The surface covered by this antibody Fv is formed mostly by β-strands of its target, an HMA domain-containing protein from Pentapetalae, and runs out to the C-terminal tail. It mixes nonpolar side chains with serines, glutamines and an arginine.

Target sequence: MKQVIVFKVQMACGKSRVKARTVVAKACGVNSLALQGDDRIVVSGDGIDAAHLTYCLRKKVGHTDIISIMLMHQ

Starting design: VH: QVQLVQSGAEVKKPGSSVKVSCKASGYTFDANISSWVRQAPGQGLEWIGGILLIFDLKNYNAKFQGRVTITVDKSTTTAYMELSSLRSEDTAVYFCARSDISDYYFGMDVWGQGTTVTVSS VL: DIQMTQSPSSLSASVGDRVTITCKASQSIFRALAWYQQKPGKAPKFLIYAASSLASGVPDRFSGSGSGTDFTLTISSLQPEDFATYFCQQYLESSRTFGQGTKLEIK

Here is the predicted structure of the unmutated complex.
């Protein structure tokens, strides 16, 4: 299932932002990502395990919540 | 201030096409979804399709896929919706709308003024 | 597609009344729900996103609640300018769907 996910991630500094990009880019199913403002990451992909990605972001970067998911209908 | 300004009203014959423009201002174009919604007289709102600009991801309502094309010109911050093979049932007000993913996620927070398209046989 | 069903289709109320409009999704949409207000001849006005968050500039007499399949929009003390048609919309799927609308009329 193709998805667009918006995460809120505490990543105020440049090093935490780089780490967040790395964590998301390595996740299975991720096609694209973009950082928006200070604390948002927008991710698109197919078959993303959003719960697992949230866990990884919390563990390696900072406080993370899934703000919204859009399922791309074929 | 973000604004969406649409092209003017159109009167069309059945079988023809219409292309409605939607000019965005306020410099938030890249972080947005551009969407199209129509409302037939006395009816509710019907989503036509949209494009997630940051990833160039297009989606169409299956009812219209095959007759509708949504395009964008990022240099002019203008979105377009073209509907072909017009029928009288396509008579409606056509709205463009945007979603600011950073603030309002996928809610349609800014709407154009609407473009009346009349298809008369 | 996820169907959105609003209830009631219309209602009459007086200024000062507390009114509640409901919206039911055919499957769980979590909190991916928006509410819009529309007056005749005008574009819809964005009221609420994420089921309960007020958009900028929306008076605090408006509130939203719910998650999953059952959602409500409440106006705590109806004002003359609140007579309009209200639509819910799911945005969990890109094939966005709106409720059929609830027309709020002056009694």

All structures and effects on binding described here come from computation, not measurement. HC and LC mark the antibody's heavy and light chains, each numbered sequentially. Every design is built on, and compared with, the best so far, called the incumbent.

## Design 1: LC 96

What does LC R96→F do in CDR-L3?

Prediction: It comes out ahead and becomes the incumbent. Arginine only grazes target M70, whereas phenylalanine rests against it. An aromatic ring probably suits the nonpolar methionine better than a charged group does, enough to offset LC S94 losing its packing with target M70 and M72.

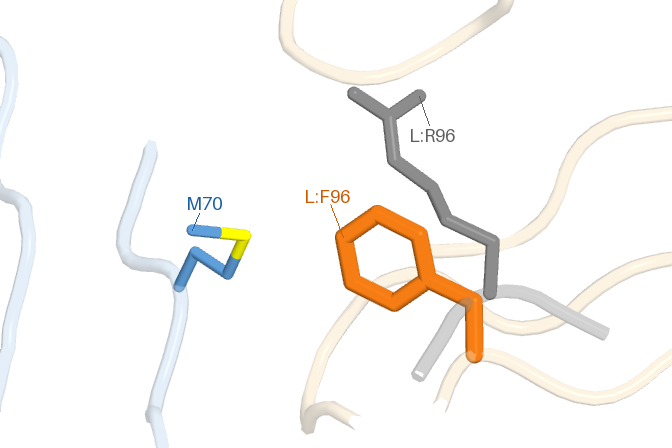
LC R96→F beside target M70, with the old side chain gray, the new one orange and the target blue. Dashes in these pictures mark polar contacts in a single prediction; the text goes by what most predictions agree on, which may be fewer bonds.

## Design 2: HC 105

How does HC Y105→G fare in CDR-H3?

Prediction: The substitution is helpful and is kept. Tyrosine lies against target I67 and S68, while glycine just brushes S68. However, HC D103 gains a salt bridge with target R40, suggesting that a smaller, more flexible residue lets the loop settle differently.

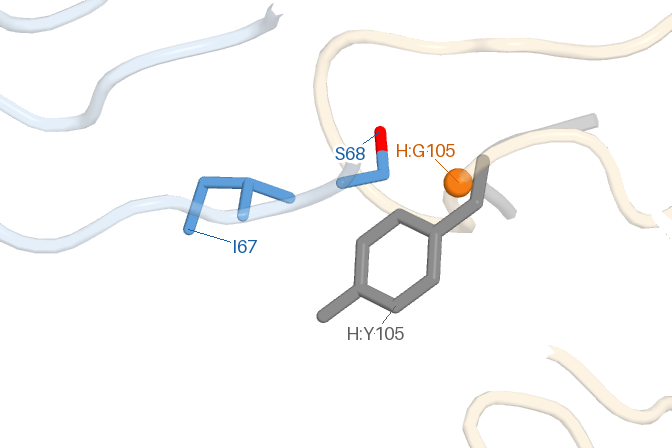
HC Y105→G with target I67 and S68.

## Design 3: LC 91 and 94

What follows from LC Y91→F/S94→K in CDR-L3?

Prediction: The pair is very harmful, and the incumbent stays. LC Y91 lightly touches target I69 and M70, and LC S94 shares a backbone-to-backbone hydrogen bond with target L71. The variant cannot be placed reliably on the target, so neither the lost hydroxyl at 91 nor the long, charged lysine can be singled out.

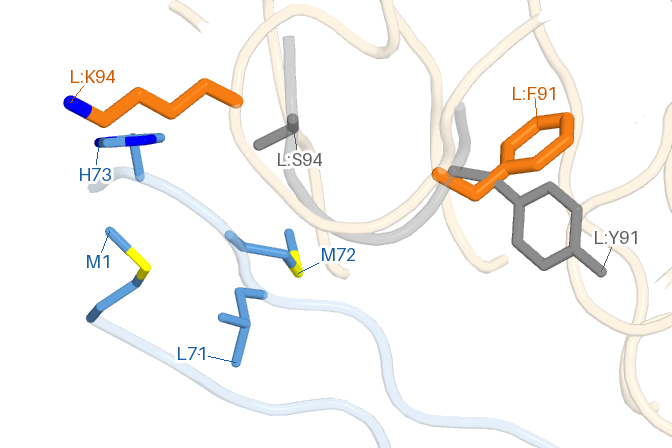
LC Y91→F/S94→K laid onto the incumbent's pose, with target M1, L71, M72 and H73.

## Design 4: LC 32

How does LC A32→F in CDR-L1 compare with the incumbent?

Prediction: It comes out far behind and is dropped. The alanine has no consistent contact with the target, and the phenylalanine variant yields no trustworthy complex. The ring may crowd its surroundings, but no contacts are available to confirm this.

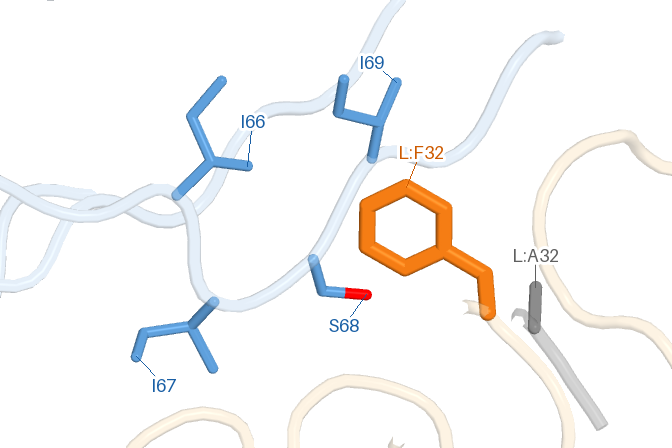
LC A32→F with target I66, I67, S68 and I69.

## Design 5: HC 55 and LC 96

What happens with HC F55→Y/LC F96→I?

Prediction: The combination is strongly damaging and is discarded. HC F55, in CDR-H2, spreads over target S32, L33, A34, V42 and S44. Tyrosine keeps the packing with the serines and hydrogen-bonds to the backbone of A34 and V42. LC I96 scarcely reaches target M70, and HC N59 loses target M72.

Poorer nonpolar coverage may outweigh new packing elsewhere, against target R40, M70 and L71, but either substitution could be responsible.

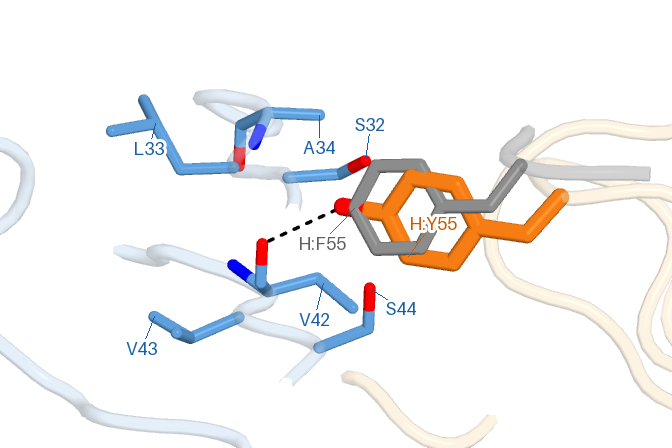
HC F55→Y with target S32, L33, A34, V42, V43 and S44.

## Design 6: HC 102

What is the effect of HC S102→L in CDR-H3?

Prediction: Leucine is advantageous, giving a new incumbent. It keeps serine's backbone hydrogen bond to target R40 and adds packing against Q36 and R40, plausibly along the hydrocarbon stems of these polar side chains. HC I54 also shifts from target V42 to A34 and Q36, and HC F106 picks up target I69.

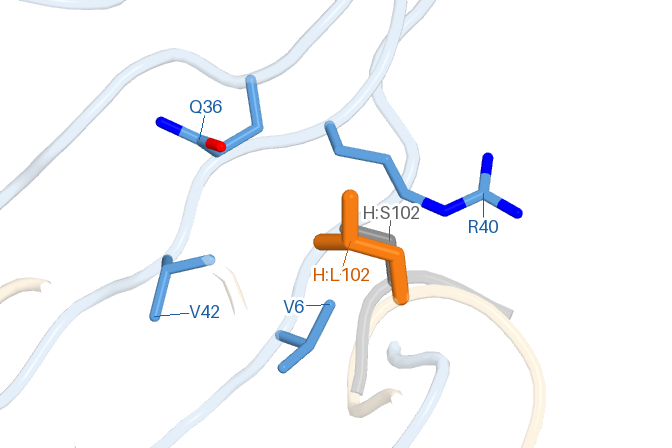
HC S102→L with target V6, Q36, R40 and V42.

## Design 7: HC 54 and 101

Where does HC I54→E/I101→M finish?

Prediction: It falls far behind, so both isoleucines stay. In CDR-H2, HC E54 still meets target A34 but trades packing against Q36 for a hydrogen bond. In CDR-H3, HC M101 retains target V6 and V42, while HC F106 loses I69. Partly burying a charge could be costly, as could methionine's flexibility, but the two effects are not separated.

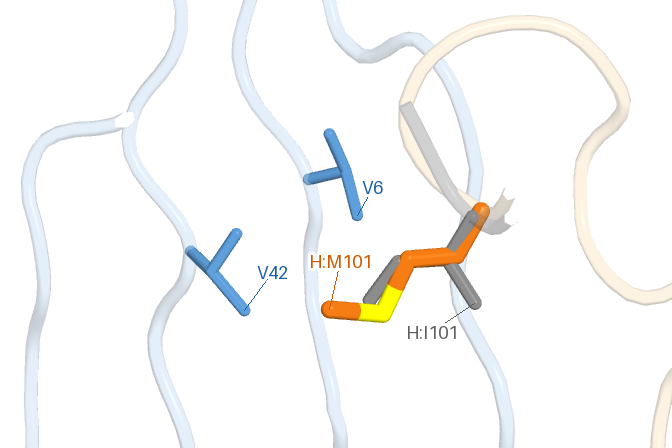
HC I101→M with target V6 and V42.

## Design 8: HC 55

What does HC F55→V do in CDR-H2?

Prediction: It is severely harmful and is not kept. The incumbent's phenylalanine spans target S32, L33 and A34 on one strand and V42, V43 and S44 on another. With valine, no dependable binding arrangement emerges, perhaps because it is too short to bridge them.

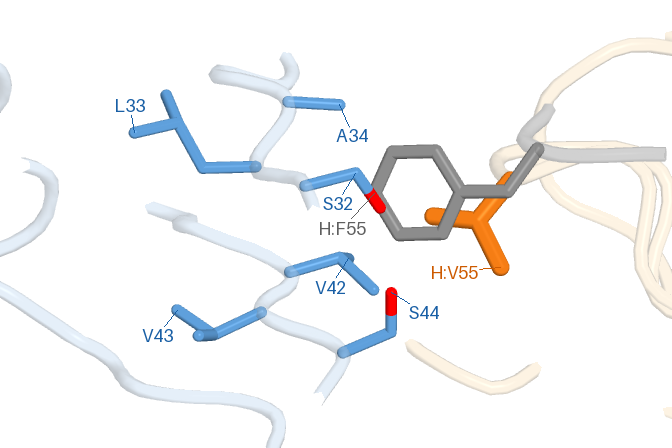
HC F55→V with target S32 to A34 and V42 to S44.

## Design 9: HC 55

And how does HC F55→I fare?

Prediction: It too is highly damaging, and phenylalanine remains. The placement of the antibody is again uncertain, so new contacts cannot be read. Isoleucine is larger than valine and just as nonpolar in character, which suggests that this patch needs the broad, flat ring as well as hydrophobicity.

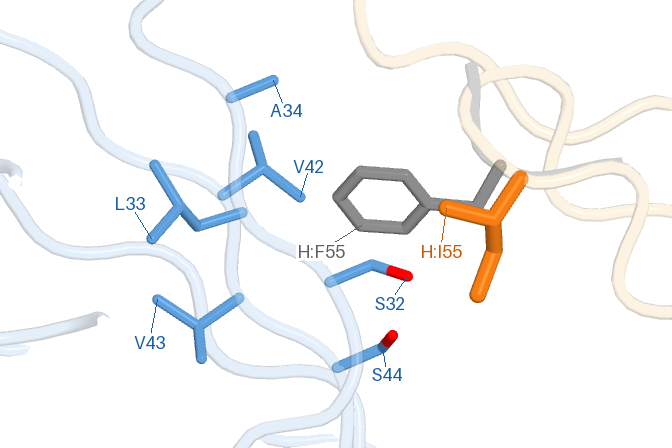
HC F55→I laid onto the incumbent's pose, with target S32 to A34 and V42 to S44.

## Design 10: HC 33 and 56

What comes of HC I33→Y/D56→N?

Prediction: The design comes out ahead, and both substitutions carry forward. In CDR-H1, tyrosine leans on target M70 as isoleucine does. Neither residue at HC 56, in CDR-H2, holds a lasting target contact, and HC F106 loses target S68 and I69. These contacts do not explain the gain or show which substitution supplies it.

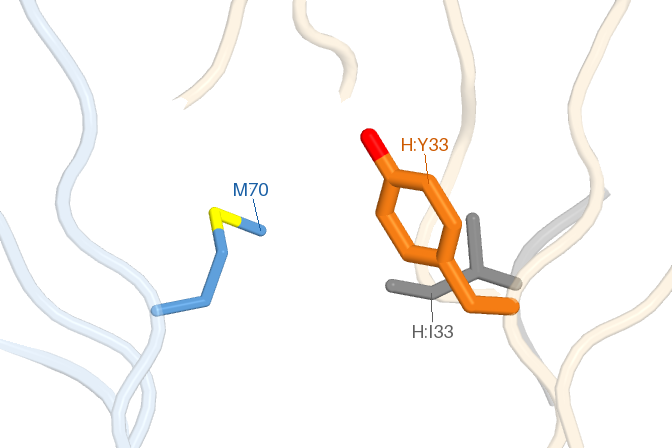
HC I33→Y with target M70.

## Design 11: HC 29

What is expected of HC F29→S in CDR-H1?

Prediction: It is harmless but brings no clear gain, so the incumbent stands. Phenylalanine makes no regular contact with the target and serine only skims target Q36, consistent with a position peripheral to the interface.

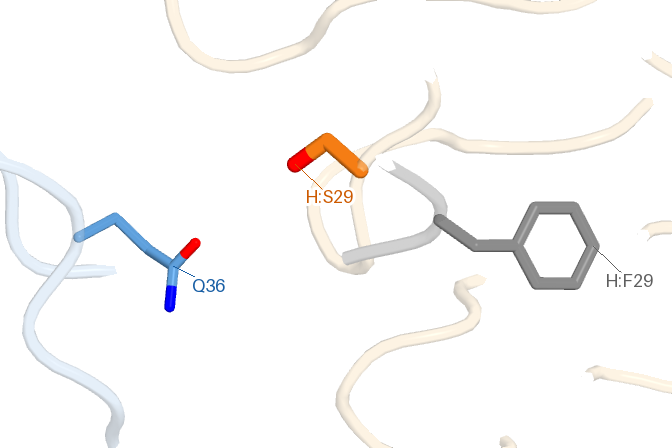
HC F29→S with target Q36.

## Design 12: HC 105

How does HC G105→L compare with the incumbent?

Prediction: Leucine comes out behind, and glycine is retained. It restores the packing against target I67 and S68 seen with tyrosine, but the salt bridge from HC D103 to target R40 disappears. HC I54 also slips from target A34 and Q36 back to V42. Both bulky residues tried here lack the bridge, so bulk probably holds the loop in a less favorable position.

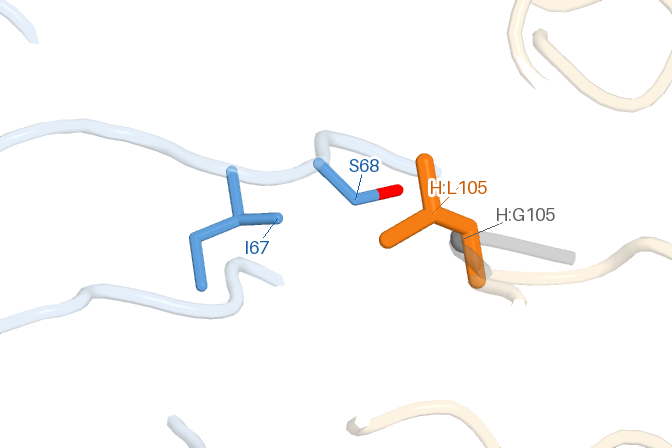
HC G105→L with target I67 and S68.

## Design 13: HC 102

What happens with HC L102→E?

Prediction: The substitution is harmful and is set aside. Glutamate preserves leucine's packing with target Q36 and R40 and the backbone hydrogen bond to R40, and HC I101 even gains a backbone hydrogen bond to target S68. The contacts leave the loss unexplained. Possibly the carboxylate gives up water without forming a salt bridge in return.

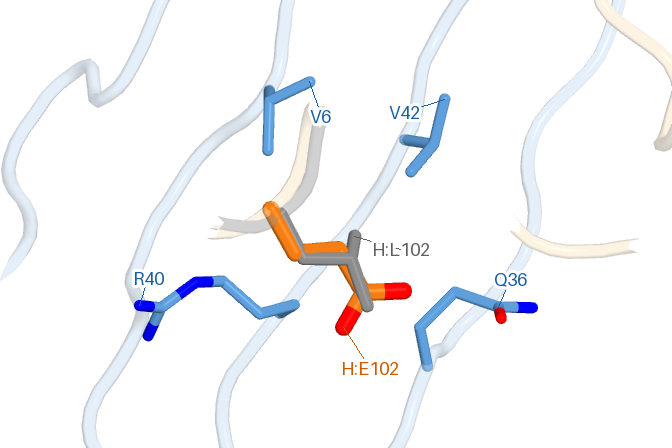
HC L102→E with target V6, Q36, R40 and V42.

## Design 14: HC 102 and 103

What is the effect of HC L102→S/D103→S?

Prediction: Together they are damaging, and the incumbent holds. HC S102 keeps both kinds of contact with target R40 but replaces packing against Q36 with a hydrogen bond. HC S103 loses the salt bridge to R40. Design 6 already favors leucine over serine at 102, so the bridge's own share is uncertain.

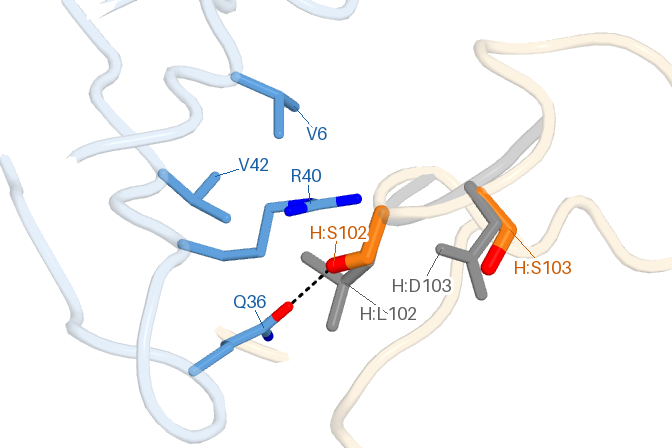
HC L102→S/D103→S with target V6, Q36, R40 and V42.

## Design 15: HC 54

Where does HC I54→V finish?

Prediction: It is tolerated, ending about level with the incumbent, which stays. Isoleucine sits against target A34 and Q36, whereas the shorter valine makes only glancing contact with these and V42. Close packing here seems to contribute little.

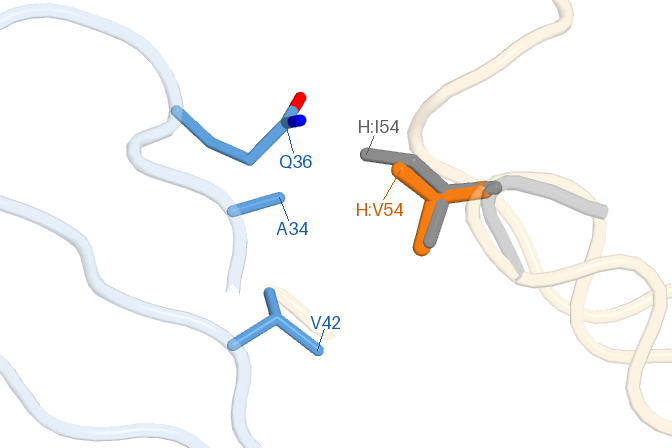
HC I54→V with target A34, Q36 and V42.

## The overall best

Design 10 is the best overall and is predicted to be far ahead of the start. It carries HC I33→Y/D56→N/S102→L/Y105→G and LC R96→F.

Final sequence: VH: QVQLVQSGAEVKKPGSSVKVSCKASGYTFDANYSSWVRQAPGQGLEWIGGILLIFNLKNYNAKFQGRVTITVDKSTTTAYMELSSLRSEDTAVYFCARSDILDYGFGMDVWGQGTTVTVSS VL: DIQMTQSPSSLSASVGDRVTITCKASQSIFRALAWYQQKPGKAPKFLIYAASSLASGVPDRFSGSGSGTDFTLTISSLQPEDFATYFCQQYLESSFTFGQGTKLEIK

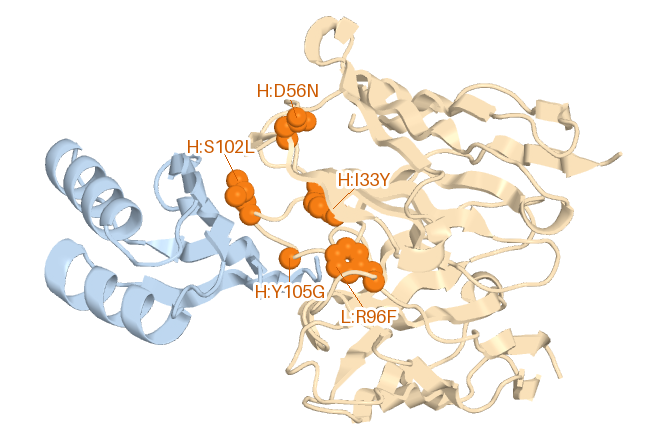
The whole final complex, with the target pale blue, the binder pale orange and side chains that differ from the start as orange spheres.

## What this target wants

The predictions favor nonpolar coverage of the target's strands. The clearest preference is for phenylalanine at HC 55, lying across target S32 to A34 and V42 to S44. Target M70 is met by aromatic rings from LC F96, HC Y33 and HC F106, though only LC F96 is shown to help on its own. HC L52, I101 and L57 add aliphatic contacts with target V4, V6, V42 and M72, while LC L92 and S94 pair with the backbone of target L71.

Around target Q36 and R40, the favored arrangement is leucine at HC 102, a salt-bridging aspartate at HC 103 and glycine at HC 105. There is some latitude for serine at HC 29 and valine at HC 54.

The predictions argue against branched aliphatic residues at HC 55, bulk at HC 105, phenylalanine at LC 32, and glutamate or serine at HC 102. They also disfavor LC Y91→F/S94→K, HC I54→E/I101→M and HC F55→Y/LC F96→I, each judged only as a pair. An added contact or hydrogen bond does not by itself improve predicted binding, and has to be weighed against what shifts elsewhere in the interface.